The target is riboflavin synthase from Neisseria meningitidis.

Target sequence: MLSEGISDGIFRGEMLQFAPFLPTQGNRIMFTGIVQGLGKLTAIHRPSEAFHTYVVELPQEAADNLQRGASVANNGCCLTITEIEGNRVSFDLMAETLAKTNLGLLKEGDCVNIERAARFGDEIGGHVMSGHIMATVPIVEIERDGFNRTVWFSLPHELKPYILTKGFVGLDGCSLTIGKVEDGRFNVHLIPETLERTLFGSRKVGDRINIEIDPNTQAIVDTVERLMAQRYAK

Starting binder: FDDDDDLDENISYDEAYQIVIEVFKEMLEFELEGNIEEEEKYLEKFKELMERFADKFDDDELENIMEPMLELQREFRARRR

Folding the sequences together gives this model.
Amino acid sequence: MLSEGISDGIFRGEMLQFAPFLPTQGNRIMFTGIVQGLGKLTAIHRPSEAFHTYVVELPQEAADNLQRGASVANNGCCLTITEIEGNRVSFDLMAETLAKTNLGLLKEGDCVNIERAARFGDEIGGHVMSGHIMATVPIVEIERDGFNRTVWFSLPHELKPYILTKGFVGLDGCSLTIGKVEDGRFNVHLIPETLERTLFGSRKVGDRINIEIDPNTQAIVDTVERLMAQRYAK
Amino acid sequence: FDDDDDLDENISYDEAYQIVIEVFKEMLEFELEGNIEEEEKYLEKFKELMERFADKFDDDELENIMEPMLELQREFRARRR
């Protein structure tokens, strides 16, 4: 409303020079790591090498009250809706996103995990996640455990301080508890609901998965390590 | 700094630890409520208190603070599942 009214007021020759009635700035964008369903990538438009537009058909659970400018996690990567046609929404992906996330590996017909941005007071079923993906990690082993599945991921050296046994991690937008951490790898244990609701039901060894470390774990680790380092500087 | 700067030198490890842990628990409570604004405020307060009380922790105590905090995270987040 306010942004539209400002534009309209200017063009109608009335100088609406009031201190603008700014829309209430929402809290920062957050996700919970509870995938709402799978979206389907129906089209990729490539206006340039550095700029792609993905058209994603949203699952029913995520298709209510769509608005341009709303944030949606795609495999845990926060993207902004630029166009809406029914339950199909467009996202613009810049070169950095295409290079750093598994979204750059997608083809038309592929599915993605979908979560709409959470609002104040929404249920937090997982943990607070930002939707900012820093890297991908490959699946290196998948073990069956009855109806469950244990999935091993390669652990990059730079992420090692933040991937801790019993901690939390975001993988393709799923909030998951870390099981074992070994030299150069870590695992999670996936229950049937996660396998049915997310891409993890169809993932294979070699697939690259978007990873986001837990922001609260990062804060704890960075603070402790900074304080330890300061002791030697004294 | 806090109004209690003069009292910091008299705080024991156990007292400093309890203050830090209680602030961390408050942060987790706000996370559960979806109150991200307060959650971030208390996370910053946790960082400030860790720095303020750093000299109350020896190296082992400082390194070992991670496990109780991760356990609290798991306990609080499990309430939502």
């Amino acid at each position: 409303m306010l942004s539209e009214g400002i534009s309209d007021g200017i063009f109608r020759g009335e100088m609406l020079q009031f201190a603008p009635f700014l829309p209430t700035q929402g809290n920062r964008i957050m996700f919970t790591g509870i995938v709402q369903g799978l979206g389907k990538l129906t089209a990729i438009h490539r206006p340039s090498e550095a700029f792609h537009t993905y058209v994603v058909e949203l699952p029913q659970e995520a298709a209510d009250n769509l608005q341009r400018g709303a944030s949606v996690a795609n495999n845990g990567c926060c993207l902004t809706i630029t166009e809406i046609e029914g339950n199909r929404v467009s996202f613009d992906l810049m070169a950095e996103t295409l290079a750093k996330t598994n979204l750059g590996l997608l083809k038309e017909g592929d599915c993605v995990n979908i979560e709409r941005a959470a609002r104040f007071g929404d249920e937090i079923g997982g943990h607070v996640m930002s939707g900012h993906i820093m890297a991908t990690v490959p699946i290196v082993e998948i073990e069956r455990d009855g109806f469950n599945r244990t999935v091993w991921f390669s652990l990059p050296h730079e992420l090692k301080p933040y991937i801790l046994t019993k901690g939390f991690v975001g993988l393709d937008g799923c909030s998951l508890t870390i099981g074992k951490v070994e030299d150069g790898r870590f695992n999670v244990h996936l229950i049937p609901e996660t396998l049915e609701r997310t891409l993890f039901g169809s993932r294979k060894v070699g697939d690259r998965i978007n990873i986001e470390i837990d922001p609260n774990t990062q804060a704890i680790v960075d603070t402790v390590e900074r304080l330890m380092a300061q002791r030697y500087a004294k | 700094f806090d109004d209690d700067d003069d009292l910091d030198e008299n705080i024991s490890y156990d007292e400093a630890y309890q203050i830090v842990i209680e602030v961390f628990k408050e942060m987790l409570e706000f996370e559960l409520e979806g109150n991200i604004e307060e959650e971030e405020k208390y996370l910053e307060k946790f960082k400030e208190l860790m720095e303020r009380f750093a000299d109350k922790f020896d190296d082992d105590e400082l390194e070992n603070i991670m496990e109780p905090m991760l356990e609290l995270q798991r306990e609080f987040r499990a309430r939502r599942r």

Every structure and outcome here is a prediction, with no affinity measurements behind it.

The first design put alanine in place of the binder's Glu33 and lysine in place of both Met66 and Glu71. It ranked far lower than its parent, the starting binder, and could not be placed reliably on the target. The glutamates had made little or no contact, but Met66 had rested on the target's Ile220 and Val221, a hydrophobic patch probably ill-suited to a charge.

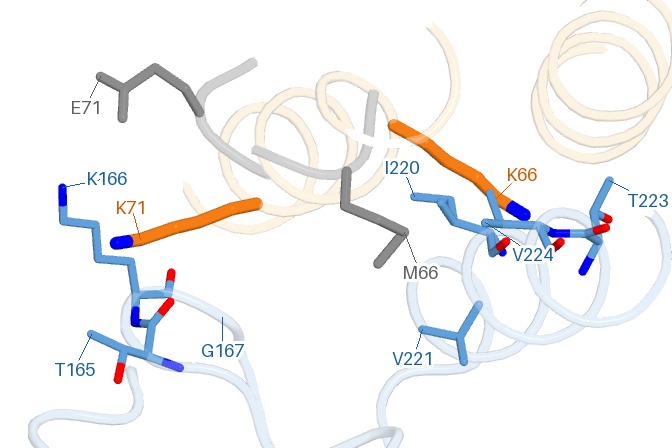
Lysine at binder positions 66 and 71, laid onto the parent's pose near target Lys166, Ile220 and Val221, with old side chains gray, new ones orange and target residues blue. These views use one predicted model apiece and draw its polar contacts as dashes; the text goes by what most predictions agree on, which may be fewer bonds.

With phenylalanine in place of Ile36, aspartate in place of Glu39 and valine in place of Leu62, the modelled interaction became much weaker. Phe36 reached the target's Ala118 and Ile124, while Asp39 traded a hydrogen bond to target Asn216 for a salt bridge with Arg28. The shorter Val62 gave up leucine's packing against target Val224, Leu227 and Met228, a plausible cost.

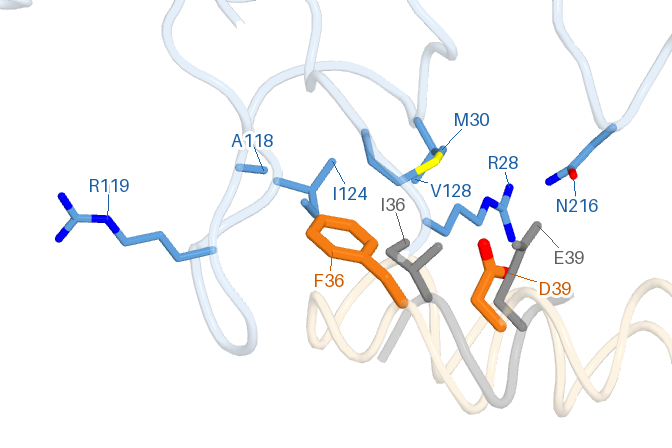
Binder Phe36 and Asp39 with target Arg28, Met30, Val128 and Asn216.

Isoleucine in place of Glu40, with methionine in place of Arg74, ranked worse. The binder shifted, losing a salt bridge to the target's Arg28 and a hydrogen bond to the backbone of its Lys166. Nonpolar side chains could still touch those residues but could form neither bond.

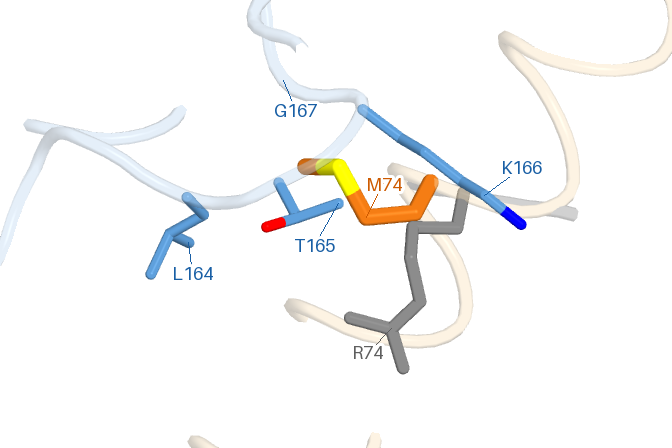
Methionine at binder position 74 near target Lys166 and Gly167, with the old binder laid onto the new pose.

Next came aspartate in place of Glu40, glutamine in place of Glu51 and valine in place of Ala54. This design underperformed badly in silico, with no dependable pose. Glu51 and Ala54 had both lain against the target's Leu227, where branched valine, a poor helix former, may have fitted awkwardly.

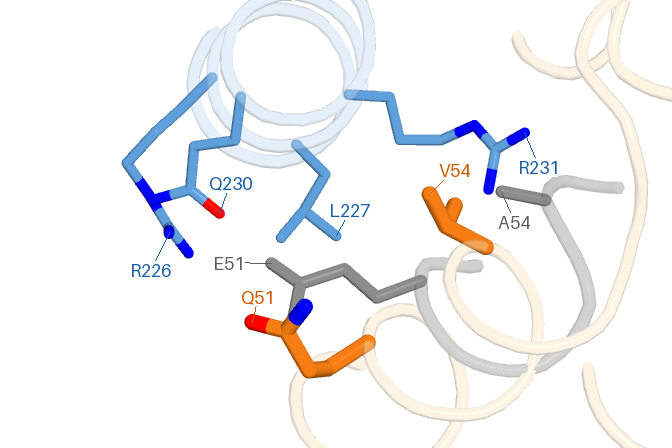
Binder Val54 and Gln51 with target Arg226, Leu227 and Arg231.

A design with histidine in place of Leu32 and methionine in place of Phe46 ranked higher and became the parent. Position 32 still only grazed the target's Ile124, and position 46 still met its Ile220. Elsewhere, binder Asp59 gained a hydrogen bond to target Tyr232 while some packing was lost, so the contacts offered no clear explanation.

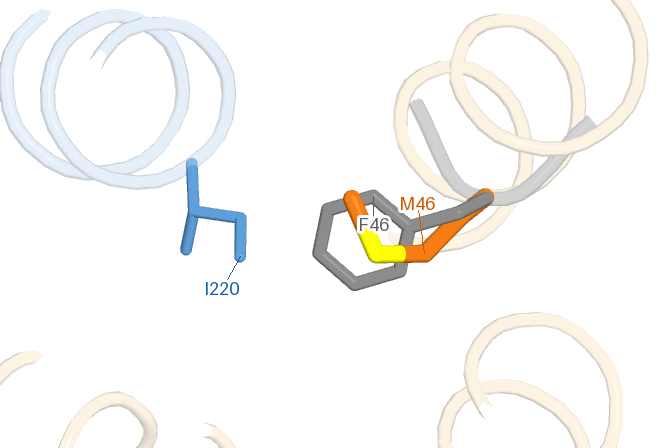
Methionine at binder position 46 beside target Ile220.

Alanine in place of Glu33 and aspartate in place of Asn35 left the ranking about level, and the parent stayed. Neither new residue touched the target steadily, so Asn35's contact with target Phe120 seemed dispensable. Tolerance of Ala33 here also cast suspicion on the lysines in the first design.

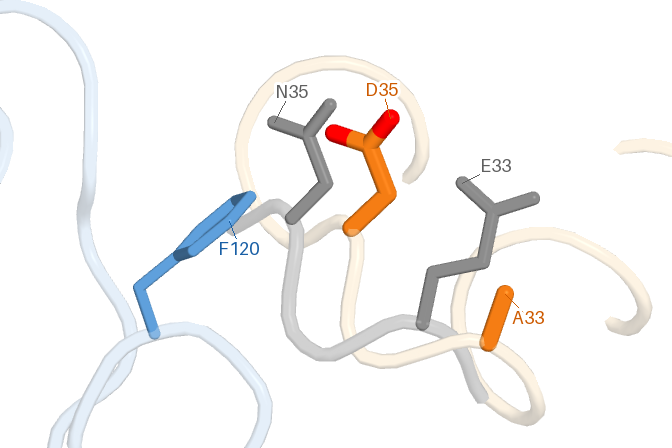
Binder Asp35 and Ala33 near target Phe120.

Aspartate in place of Glu31, together with valine in place of Arg81, ranked far worse. No trustworthy pose emerged. Arg81 had been peripheral, whereas Glu31 had leaned on the target's Val128, which a shorter side chain might struggle to reach.

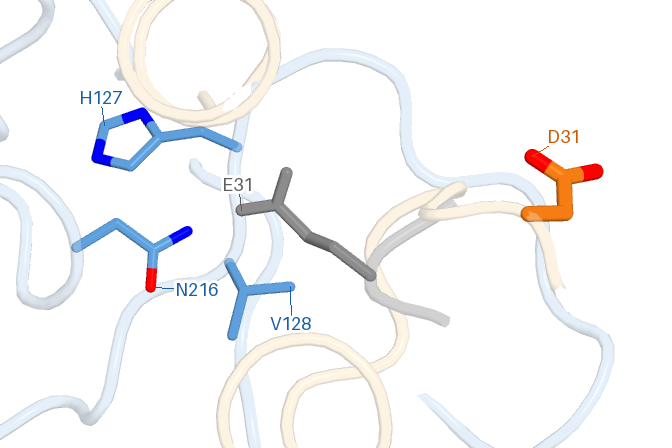
Aspartate at binder position 31, laid onto the parent's pose near target Val128 and Asn216.

Aspartate in place of Glu31 returned alongside isoleucine in place of Ala54 and histidine in place of Arg74, and the modelled interaction weakened sharply. Asp31 only brushed the target's Val128, supporting the idea that length mattered. His74 lost arginine's hydrogen bond to the backbone of target Lys166, while Ile54 kept alanine's contacts with target Leu227 and Arg231.

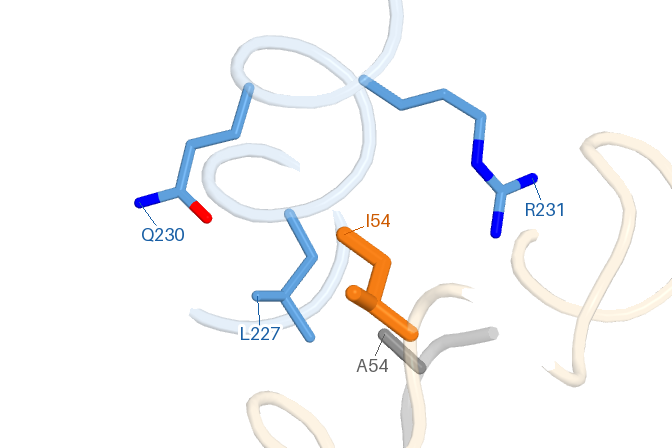
Isoleucine at binder position 54 with target Leu227 and Arg231.

The design with histidine in place of Met50 and methionine in place of Glu51 ranked far lower, and its placement was uncertain. In the parent, Met50 had covered the target's Thr223 and Glu51 had formed a salt bridge with its Arg226. Either a rigid, polar ring at position 50 or the missing charge at 51 could have been responsible.

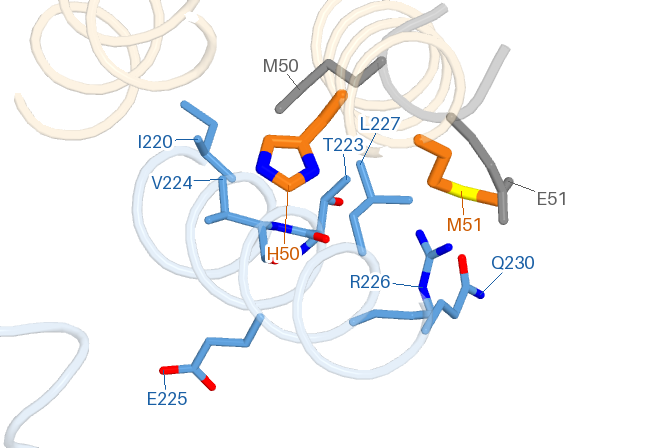
Binder His50 and Met51, laid onto the parent's pose near target Thr223, Arg226 and Leu227.

Glutamine in place of Glu31 and threonine in place of Ile36 outperformed the parent in silico, and both were carried forward. Gln31, as long as glutamate but neutral, kept the contact with target Val128 and hydrogen-bonded to target Asn216. The smaller Thr36 left the target's Met30 and Val128 for Gly26 while staying against Arg28. Binder Glu39 and Gln73 also gained polar bonds to target Arg28 and Asp214, respectively. Neither substitution could be credited alone.

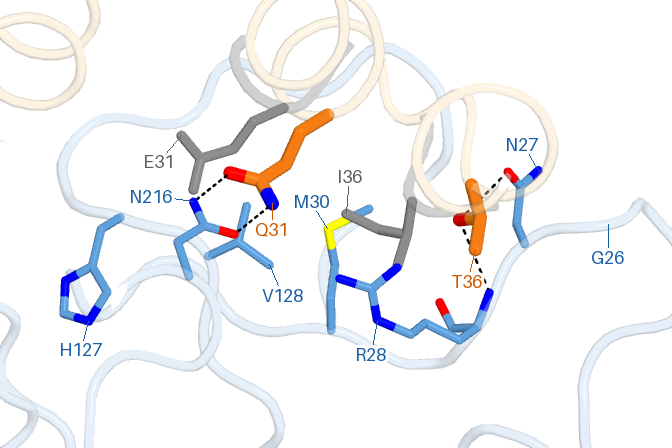
Binder Thr36 and Gln31 with target Gly26, Arg28, Val128 and Asn216.

With tryptophan in place of Met46, leucine in place of Met69 and isoleucine in place of Arg77, the modelled interaction grew stronger, giving a new parent. Met46 had by then only skimmed the target's Ile220, whereas the broad tryptophan ring spanned Ala219, Ile220 and Thr223. Leu69 stayed on target Ile220, and Ile77 retained target Phe168 while exchanging Gly126 for His127. Fuller hydrophobic coverage was a likely reason, though the substitutions were never separated.

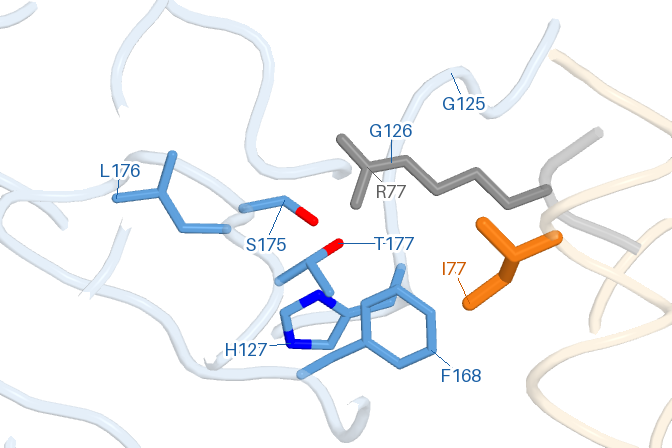
Isoleucine at binder position 77 with target His127 and Phe168.

Histidine in place of Met27, lysine in place of Glu71 and asparagine in place of Gln73 ranked far worse. The model found no convincing arrangement. Gln73 had touched the target's Phe168 and hydrogen-bonded to its Asp214 and Asn216, a network that shorter asparagine might not span. However, Lys71 had also appeared in an earlier design without a reliable pose.

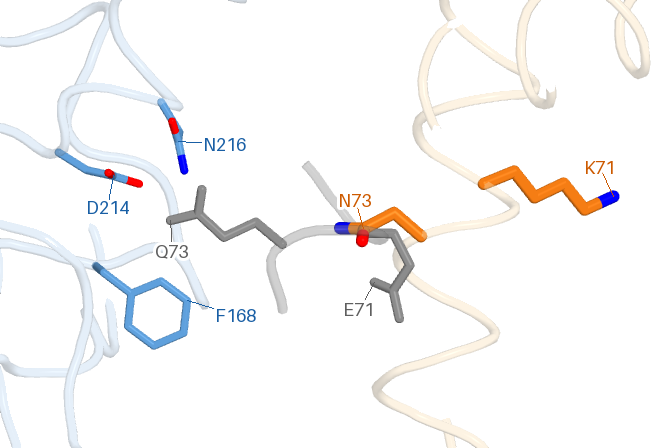
Binder Asn73 and Lys71, laid onto the parent's pose near target Phe168, Asp214 and Asn216.

Aspartate in place of both Glu9 and Glu40 made no real difference to the ranking and was not kept. Position 9 remained away from the interface. Asp40 turned a faint contact with the target's Arg28 into a salt bridge, a reminder that an extra charge pair need not improve a design.

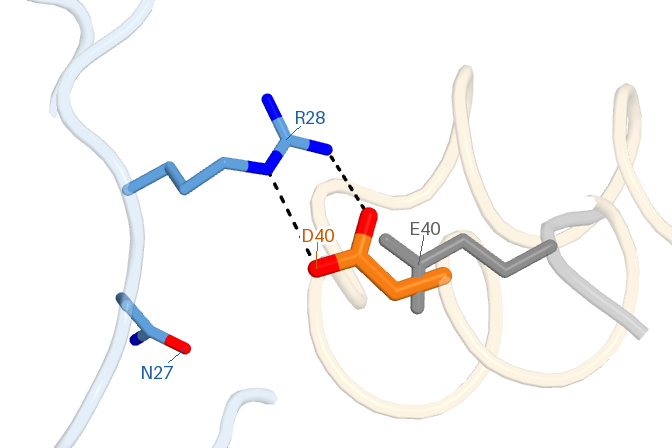
Aspartate at binder position 40 with target Asn27 and Arg28.

A design carrying aspartate in place of Asn35, valine in place of Glu37 and arginine in place of Lys47 underperformed by a wide margin in silico. The old residues had made only marginal contacts, yet the binder moved, with Arg47 grazing the target's Pro20. Binder Gln31 lost target Val128, and binder Gln73 lost target Phe168 and its bond to Asn216. The local contacts did not explain the movement.

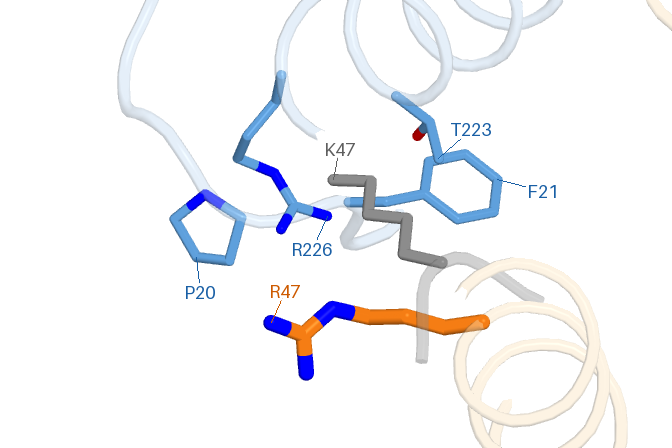
Arginine at binder position 47 with target Pro20, Thr223 and Arg226.

Phenylalanine in place of Ala54 and glutamine in place of Arg80 ranked lower. Phe54 added packing against the target's Arg231, but binder Asp58 lost its backbone hydrogen bond to that residue and binder Leu62 lost target Leu227, suggesting that the ring disturbed its neighbors. Gln80 still touched target Ile124 but lacked arginine's bond to its backbone.

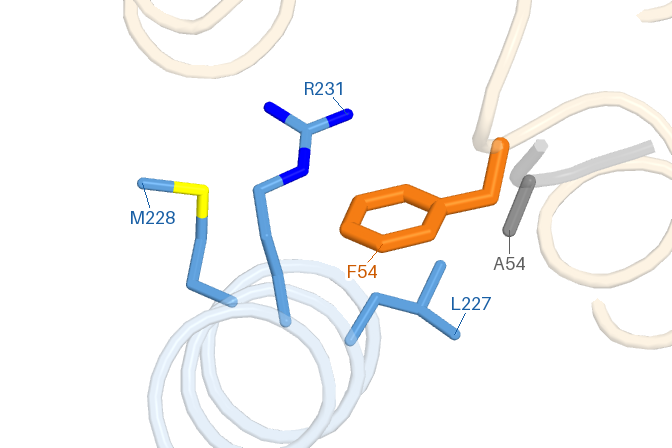
Phenylalanine at binder position 54 with target Leu227, Met228 and Arg231.

The modelled interaction was far weaker with valine in place of Glu37, aspartate in place of Glu40 and glycine in place of Ala54. The pose shifted, and Gly54 left the target's Leu227 and Arg231 for a backbone hydrogen bond to its Arg12. Glycine removes a packing methyl group and tends to loosen helices, although Val37 had accompanied a shifted pose before.

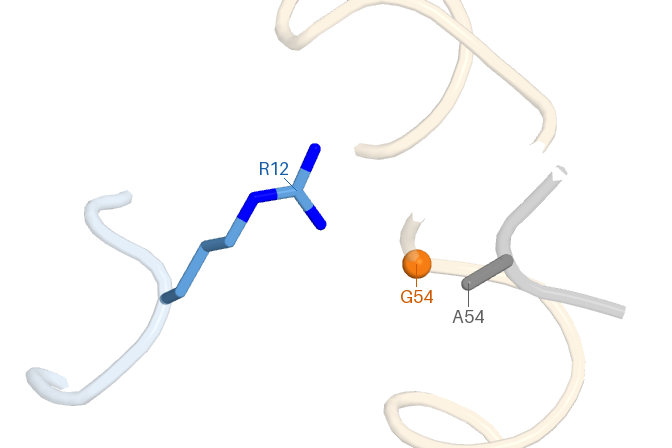
Glycine at binder position 54 near target Arg12, with the old binder laid onto the new pose.

Leucine in place of Phe24, paired with aspartate in place of Glu37, ranked much worse and gave no credible pose. Phe24 had sat against the target's Ile220, and leucine may have been too small to fill that space. Glu37 had scarcely touched target Asn27, but its contribution could not be excluded.

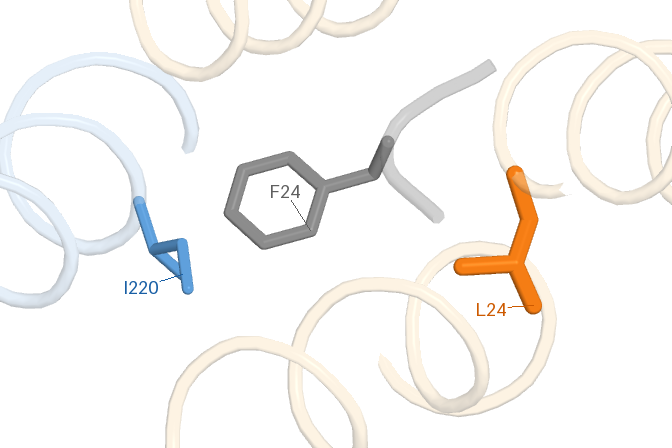
Leucine at binder position 24, laid onto the parent's pose beside target Ile220.

The best design overall therefore carried Gln31, His32, Thr36, Trp46, Leu69 and Ile77. It ranked far higher than the starting binder and had a confidently predicted interface.

Final binder: FDDDDDLDENISYDEAYQIVIEVFKEMLEFQHEGNTEEEEKYLEKWKELMERFADKFDDDELENIMEPLLELQREFIARRR

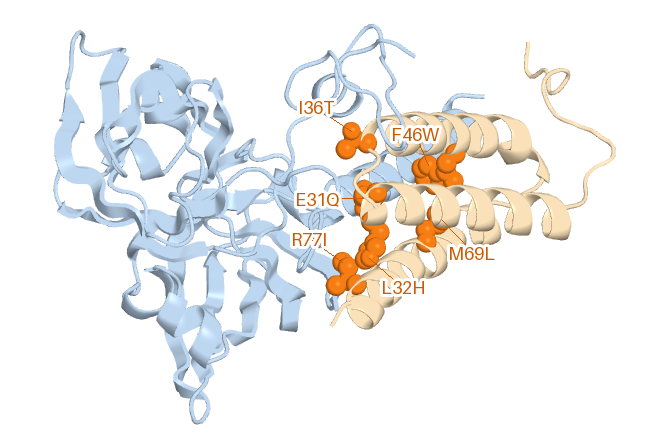
The final complex, with the target pale blue, the binder pale orange and side chains that differ from the start shown as orange spheres.

The predictions favored hydrophobic coverage of the target helix around Ile220, Thr223, Val224, Leu227 and Met228. The binder supplied it with aromatics at 24 and 46, methionines at 50 and 66, and leucines at 62, 69 and 70, while Ile77 covered target His127 and Phe168. Alanine was preferred at binder position 54, beside target Leu227 and Arg231, where designs with larger residues or glycine all ranked lower.

Around that core, the models favored polar side chains with enough reach: binder Gln31 for target Val128 and Asn216, Gln73 for target Asp214 and Asn216, and arginines at 74 and 80 for target Lys166 and Ile124. The binder's small, polar Thr36 hydrogen-bonded to target Asn27, and its acidic residues at 39, 51 and 59 paired with target Arg28, Arg226 and Arg231, respectively.

The predictions argued against putting charge into the hydrophobic core, shortening binder residues 24, 31, 62 or 73, and replacing binder Glu37, Glu51 or Glu71. Because every design changed several residues together, these remained inferences about individual positions.